# Fitting a nanobody to a bacterial GGDEF domain-containing protein

The target, a bacterial GGDEF domain-containing protein or one domain of it: MSSIQPVSPSKAEIDEESRRVRRLRIVVNLSLSIIAQGNLPYAEAQEIAAAARRLAEALFPGKGEVYDLLYRPKFRRLINEVYHLQ

The starting nanobody: QVQLVESGGSLVQPGGSLRLSCAASGRTESLLIAGWFRQAPGKEREFVAAIARSSGSTNYADSAKGRFTLSRDNTKNTVYLQMNSLKPDDTAVYYCAALYSVGGDGGDPDGLYWGQGTQVTVSS

The two are predicted to dock like this:
């Protein structure tokens, strides 16, 4: 009778996940910086925010809730400020 | 298939100037933001400058402000980074990056693409 084995990530898996996290952070920060300039139509700012979220889904399948916890508030707050929403 | 091709990196003396180019091909109607990042040995890749395709709005890192100018030619789908007053600290591999709208047609690739990089070396 086999036991349930714990799954431990290898060094290669940790390194790959770190690269994915860094890539996502870069895109999020770039997206926020561009939106903050205030020169975009509202629809384009929304499209940029959506592109960042879809990249997160591609990099971390099934982790959309984590992204929504970590980054969606930053985008929402910034867009509300730039476009004078409540 | 999206491709980004950088050119223009070379060896220059401190105080010199250099112009980098990045030509984009593939799905260019879906391009949202294009720009430049750089990576010096042993350091993380850092943001330099970016431009929104539709509005032309630009954003510069503090290290680039006043010295670097980003411009675009939408007819050639090319962005340019004019770098003036170069310093040894500007030595890095410069990467073109582009964020694309990920379509709703399923199977879309990542929205973020990178070129292979072009070396800029500022040395006396």
């Amino acid at each position: 009778m086999s036991s349930i084995q714990p799954v431990s990530p290898s060094k290669a898996e940790i390194d790959e996940e770190s690269r994915r996290v860094r890539r996502l952070r870069i895109v999020v920060n770039l997206s926020l910086s561009i939106i903050a300039q205030g020169n975009l139509p509202y629809a384009e700012a929304q499209e940029i925010a959506a592109a960042a979220r879809r990249l997160a889904e591609a990099l971390f399948p099934g982790k959309g809730e984590v992204y929504d916890l970590l980054y969606r508030p930053k985008f929402r707050r910034l867009i509300n400020e730039v476009y004078h929403l409540q | 298939q999206v491709q980004l091709v950088e050119s223009g990196g070379s060896l220059v003396q401190p105080g010199g100037s250099l112009r980098l180019s990045c030509a984009a091909s593939g799905r260019t109607e879906s391009l949202l933001i294009a720009g430049w990042f750089r990576q010096a040995p042993g350091k993380e890749r850092e943001f330099v400058a970016a431009i929104a395709r539709s509005s032309g709005s630009t954003n510069y890192a503090d290290s680039a402000k006043g010295r670097f100018t980003l411009s675009r030619d939408n007819t050639k789908n090319t962005v340019y980074l004019q770098m003036n007053s170069l310093k040894p600290d500007d030595t890095a591999v410069y990467y073109c990056a582009a964020l694309y709208s990920v379509g709703g047609d399923g199977g879309d690739p990542d929205g973020l693409y990178w070129g292979q990089g072009t070396q800029v070396t500022v040395s006396s």

The site is mostly helical. Hydrophobic target residues I26, V27, L30, I34, I48 and L55 lie alongside small A51, A52 and A58, polar S33 and Q37, and charged R23, E44, E47 and R54. A loop adds N39, L40 and P41.

Every structure and effect described here comes from computation, not measurement. Both chains are numbered sequentially, without an antibody numbering scheme. Each mutant is compared with the parent sequence, the best design up to that point.

## The rim of the interface

Binder S101, in CDR3, grazes target E47. Would you expect S101T to loosen the hold on the target?

Yes, the predicted hold loosens, and the parent sequence stays. The mutant has no reliable pose from which to read contacts. Threonine's extra methyl may restrict the loop.

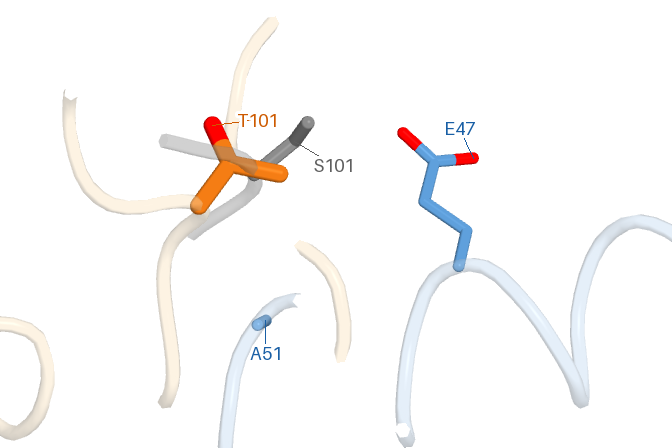
S101T beside target E47 and A51, with the old side chain gray, the new one orange and target residues blue. Only one of the repeated predictions is pictured each time, with dashes for its possible hydrogen bonds; the text counts only contacts that most of the models share.

Binder S55, in CDR2, lightly touches target N39 and L40. Does binding get worse or better with S55T?

Worse, the prediction says, so serine remains. No dependable pose emerges, which leaves the cause open, though a branched side chain may sit awkwardly against the target's loop.

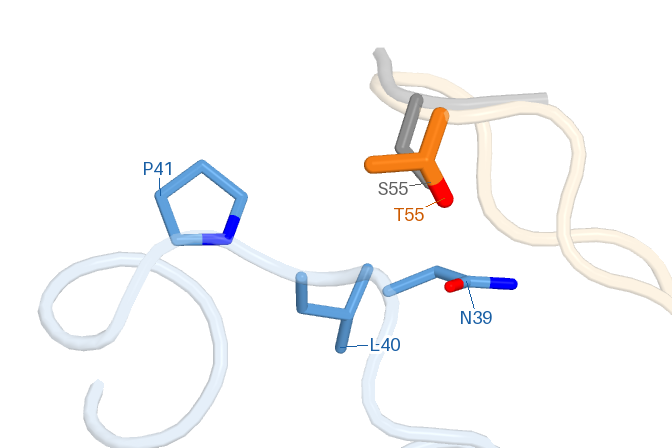
S55T with target N39, L40 and P41.

Binder Y100, in CDR3, only brushes target A51. What impact does Y100T have on binding strength?

Predicted strength increases, and this mutant becomes the parent sequence. T100 skims target A51 and R54, while framework W114 gains contact with target R23. The ring offers little to the interface, and a compact, neutral residue may let the loop settle better.

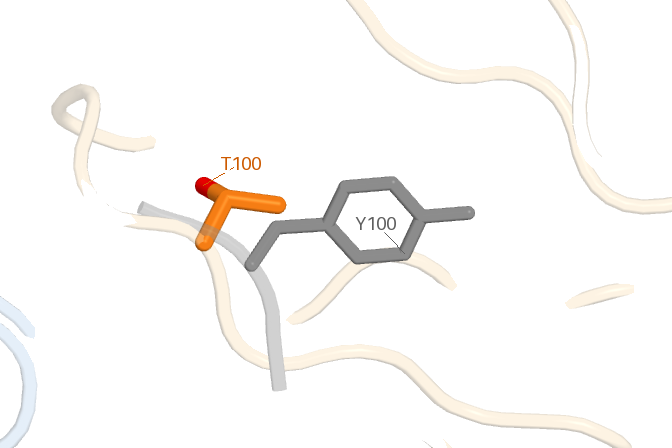
Y100T, with no target residue close enough to be drawn.

## Binder leucines against the target's helices

In CDR3, V102 grazes target R54, and L112 rests on target R23, V27 and L55. Would you expect V102R with L112Y to loosen the hold?

Yes, the modelled hold is far looser, with no trustworthy pose, and both replacements are dropped. The new arginine might repel target R54, or the tyrosine might be too bulky. Their effects cannot be separated.

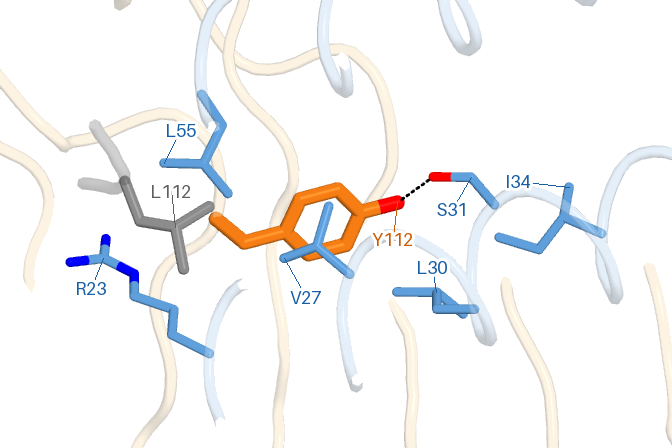
L112Y with target R23, V27, L30, S31, I34 and L55.

Binder L32, in CDR1, lies against target E47 and I48. Is binding worse or better with L32K?

Far worse, by prediction, so leucine stays. The mutant cannot be placed with confidence. Pairing lysine with target E47 looks attractive on paper, but the hydrophobic contact with I48 probably matters more.

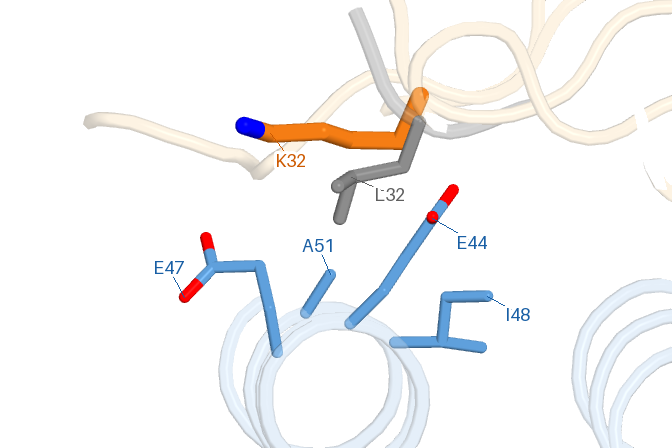
L32K with target E44, E47, I48 and A51.

With L32 still against target E47 and I48, how does the uncharged replacement L32T affect binding strength?

Computed strength falls steeply, again without a reliable pose, and the mutant is set aside. Added charge therefore cannot be the whole explanation at this position. Threonine is shorter and more polar than leucine and probably covers target I48 poorly.

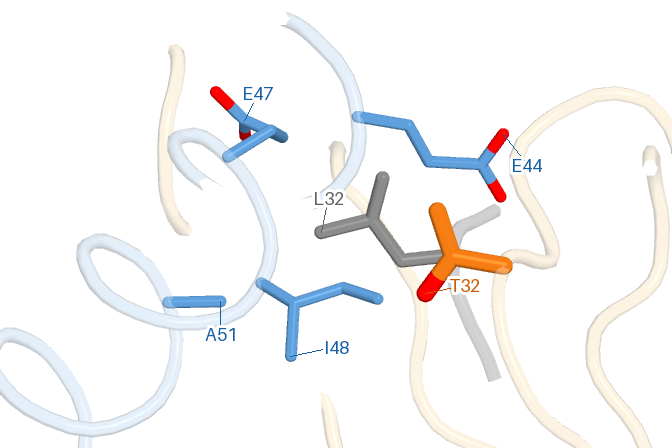
L32T with target E44, E47, I48 and A51.

## CDR3 near target R23 and L55

In the parent sequence, binder D110 touches target R23 and forms a salt bridge with it. Would you expect D110T to loosen the hold?

No, the predicted hold tightens, and D110T is carried forward. T110 lies against target L55 and A58 instead. An exposed salt bridge often gains little, because both charges are already well hydrated, and threonine's methyl may suit this nonpolar patch better.

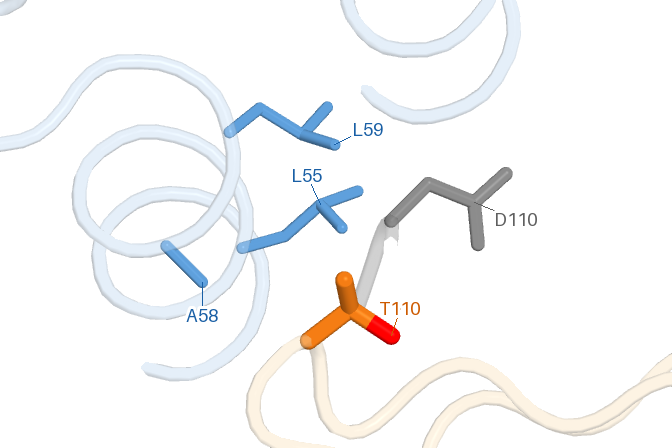
D110T with target L55, A58 and L59, the old binder laid onto the new pose.

Binder L112 now leans on target R23 and L55. Does L112G make binding worse or better?

Worse, according to the prediction, so L112 is retained. Glycine makes no lasting contact. Binder E44 loses its salt bridge to target R22, binder R45 comes near that like charge, and binder S54 loses its hydrogen bond to target E44. New contacts from binder I33 to target S31 and binder N59 to the S33 backbone do not compensate. The leucine likely helps fix the whole pose.

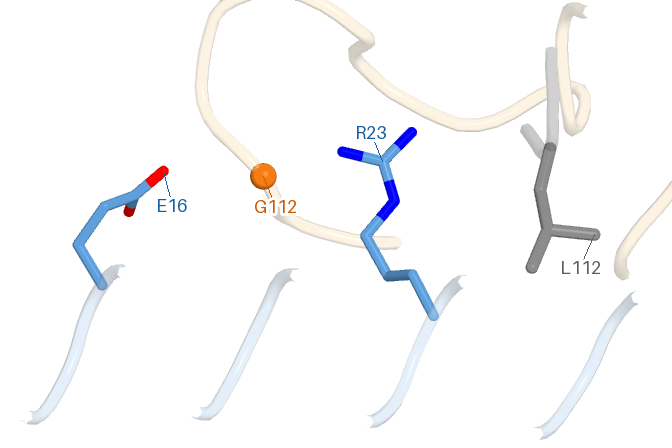
L112G with target E16 and R23, the old binder laid onto the new pose.

## Around target A51 and A58

Binder T100 skims target A51 and R54. What does T100K do to binding strength?

Predicted strength decreases sharply, and threonine stays. K100 still just reaches target A51, so the contacts explain little. A long, charged side chain may be poorly accommodated in this part of CDR3.

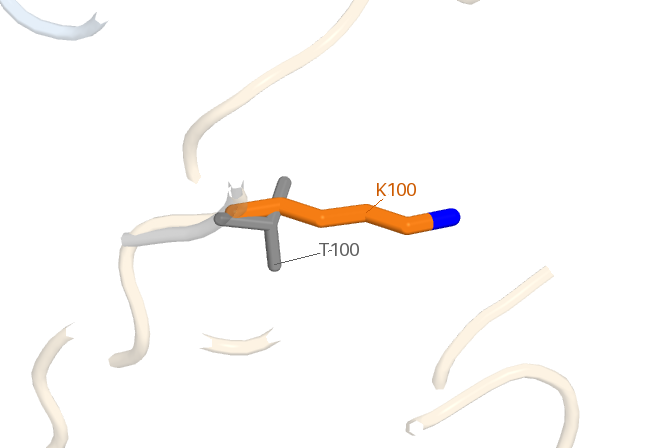
T100K, with no target residue near enough to be drawn.

Binder L32 continues to cover target E47 and I48. Would you expect L32R to loosen the hold?

Yes, the computed hold loosens greatly, no credible pose appears, and the parent sequence stands. Arginine, lysine and threonine all give up some of leucine's hydrophobic character, the simplest explanation for their shared outcome.

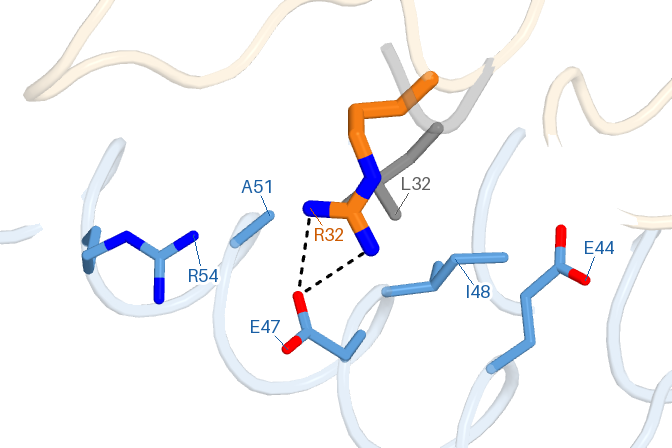
L32R with target E44, E47, I48, A51 and R54.

Binder P109, in CDR3, has only a glancing contact with target A58. Does binding get worse or better with P109D?

Modelled binding gets worse, so proline is kept. D109 still grazes target A58, and binder N59 gains contact with target I34. However, binder I33 leaves target I34, binder T110 leaves target L55, and binder S57 loses a hydrogen bond to target N39. Proline's rigidity may help position its neighbors.

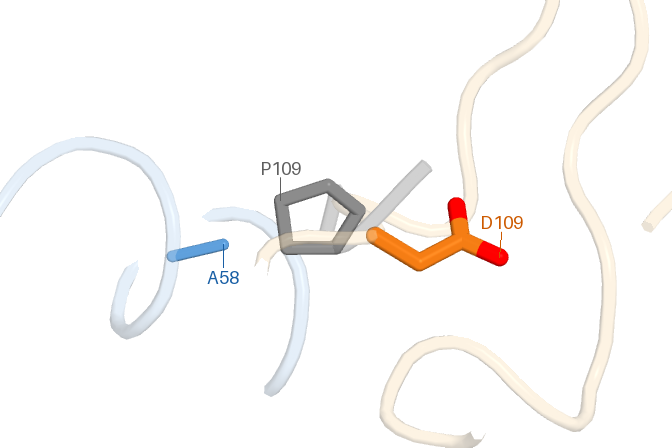
P109D beside target A58.

## CDR2 and CDR3 across the site

Binder S54, in CDR2, hydrogen-bonds to target E44, while L99, in CDR3, sits on target V27 and A51. What is the impact of S54R with L99F on binding strength?

Predicted strength increases, and both replacements enter the parent sequence. Binder R54 forms a salt bridge with target E47 and lies against target E44, with a backbone hydrogen bond to it. F99 keeps the leucine's contacts and adds target A52. Binder S55 now touches target P41 and hydrogen-bonds to target E44, while binder E44 parts from target R22 and binder A50 from target L30.

Arginine plausibly suits the acidic patch, and a ring can fill the space that alanines leave on a helix. Neither replacement is tested alone, so the credit belongs to the pair.

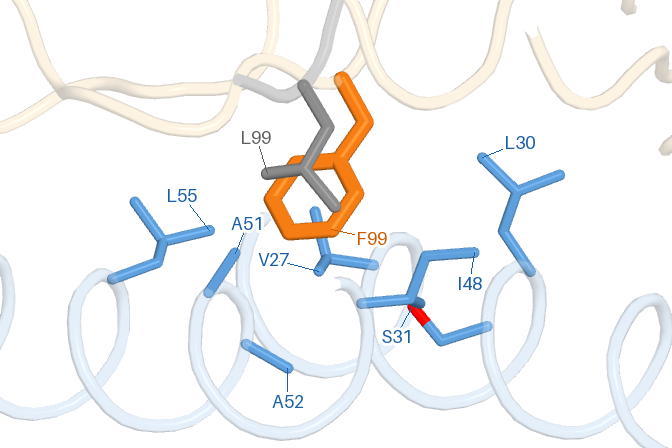
L99F with target V27, L30, S31, I48, A51, A52 and L55.

Binder G111, in CDR3, brushes target L55. Would you expect G111S to loosen the hold?

No, the predicted hold is about the same, and glycine stays. Serine makes the same faint contact, suggesting room for a small side chain but little to gain from it.

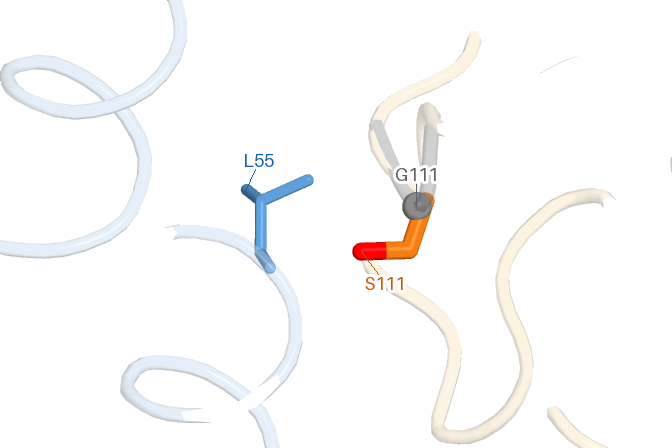
G111S beside target L55.

Binder T58, in CDR2, grazes target Q37, and T110 now rests on target R23. Is binding worse or better with T58N and T110E?

Most likely neither, by prediction, and the pair is not adopted. N58 brushes target I34 and Q37, and E110 forms a salt bridge with target R23. Binder S57 gains a hydrogen bond to target N39 and V102 settles on target R54 and L55, but binder L32 leaves target I48 and N59 leaves target I34. These gains and losses may cancel.

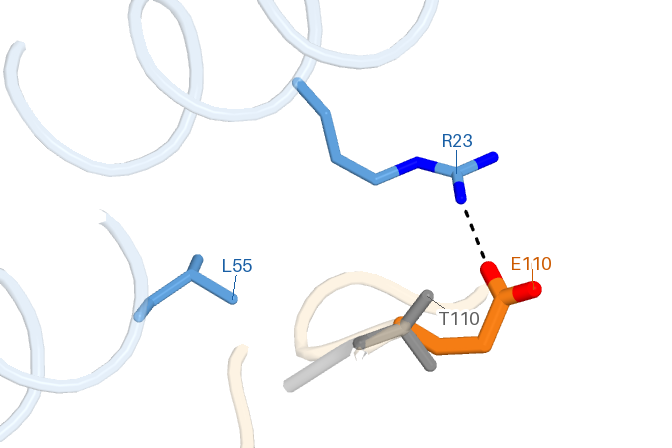
T110E with target R23 and L55.

Binder N59, in CDR2, hydrogen-bonds to target S33 and Q37 and lies against both and I34. How does N59T affect binding strength?

Computed strength is essentially unaffected, so asparagine remains. T59 reproduces those contacts, although binder F37 loses touch with target L30 and binder S55 with target P41. Either small polar side chain seems able to do this job.

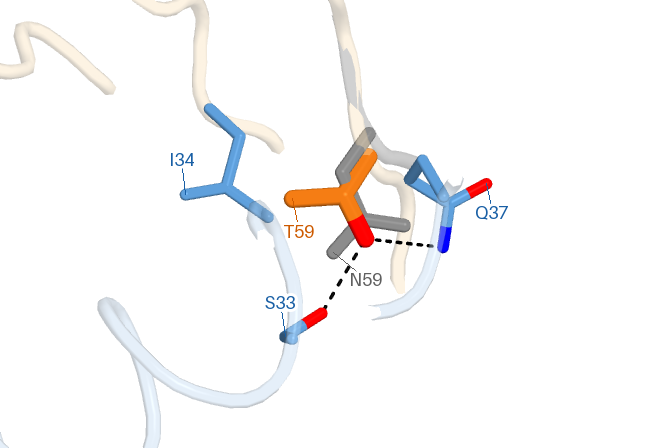
N59T with target S33, I34 and Q37.

## The surface from target I34 to A51

Binder T100 now just reaches target A51. Would you expect T100D to loosen the hold?

Yes, the modelled hold is far looser, and threonine is kept. D100 makes the same slight contact, binder F99 gains target L55, and binder F37 loses target L30. These shifts hardly explain so large a drop. Since lysine also fares badly, charge of either sign may be costly here.

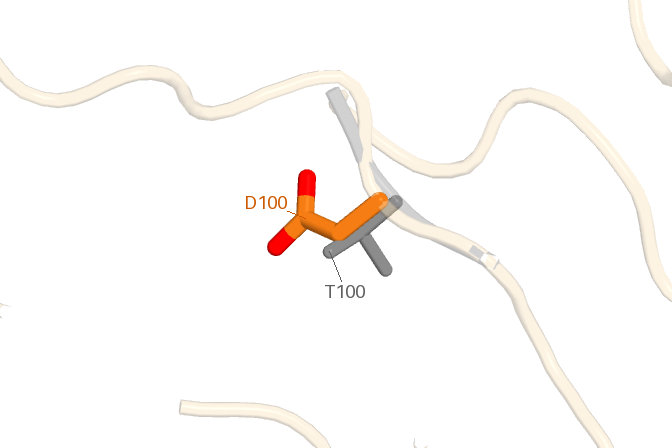
T100D, with no target residue within drawing range.

Binder I33, in CDR1, nestles against target L30, I34 and I48, while T100 grazes target A51. Does I33Y with T100E make binding worse or better?

Far worse, the prediction says, and neither is carried forward. Y33 keeps the isoleucine's contacts and adds hydrogen bonds to target S31 and the V27 backbone, while E100 has no stable partner. Binder N59 loses its hydrogen bond to target S33, F99 leaves target A52, and L112 leaves target I26. Another charge at binder position 100 could account for the drop, so the tyrosine's own effect is unknown.

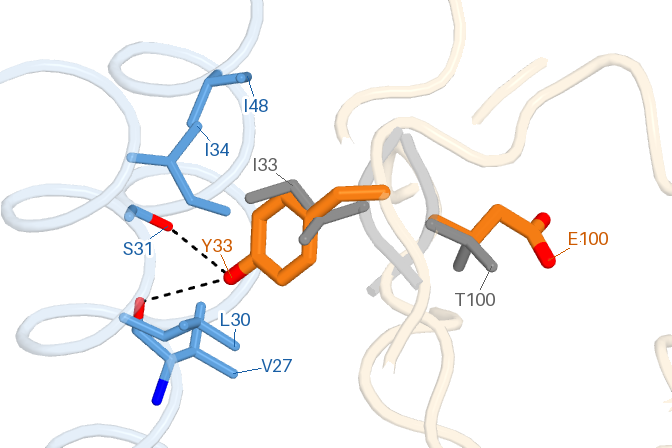
I33Y and T100E with target V27, L30, S31, I34 and I48.

Binder A52, in CDR2, lightly touches target I34, L40 and E44. What impact does A52I have on binding strength?

Predicted strength decreases greatly, so alanine stays. I52 presses on all three residues, binder N59 gains a hydrogen bond to the target S33 backbone, and binder F99 reaches target L55. Yet binder I33 loses target L30, binder S55 loses target P41, and binder R54 loses its backbone hydrogen bond to target E44. The larger side chain probably wedges its neighbors away.

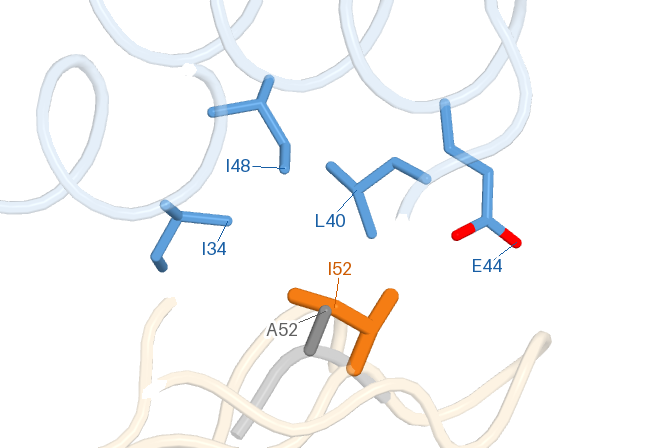
A52I with target I34, L40, E44 and I48.

## What this target wants from a binder

The best design carries S54R, L99F, Y100T and D110T. It has a confidently modelled interface and is predicted to bind far better than the starting nanobody.

Its sequence: QVQLVESGGSLVQPGGSLRLSCAASGRTESLLIAGWFRQAPGKEREFVAAIARRSGSTNYADSAKGRFTLSRDNTKNTVYLQMNSLKPDDTAVYYCAAFTSVGGDGGDPTGLYWGQGTQVTVSS

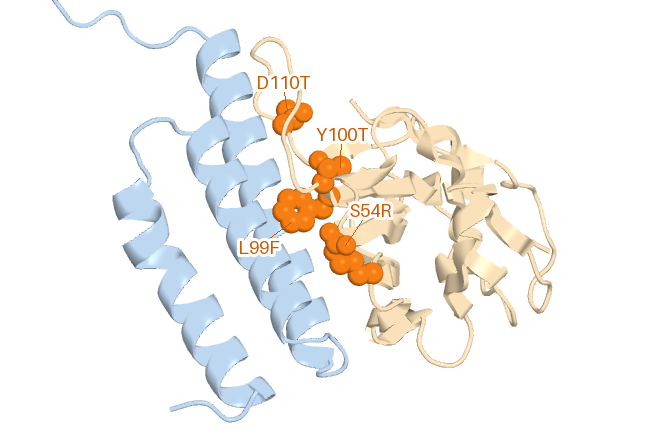
The final complex, with the target pale blue, the binder pale orange and the side chains that differ from the start as orange spheres.

The predictions favor a hydrophobic center. Binder L32 and I33 cover target I48, with I33 also reaching L30 and I34. Framework F37 and F47 meet target L30, F99 spans target V27, A51 and A52, and L112 rests on target R23, I26 and V27, with W114 also on I26. Replacements support keeping the leucines at 32 and 112, while the framework's role is inferred from contacts alone.

At the rim, they favor binder R54, introduced together with F99, beside target E44 and E47. Serine at binder 55 and asparagine or threonine at 59 supply hydrogen bonds. In CDR3, they prefer neutral threonine at 100, threonine over aspartate at 110, proline at 109 and a small residue at 111.

They disfavor polar or charged replacements of binder L32, charge at 100, removal of the side chain at 112, extra bulk at 52, and threonine at 55 or 101. A new salt bridge or added contact appears useful only when the surrounding interface stays well seated.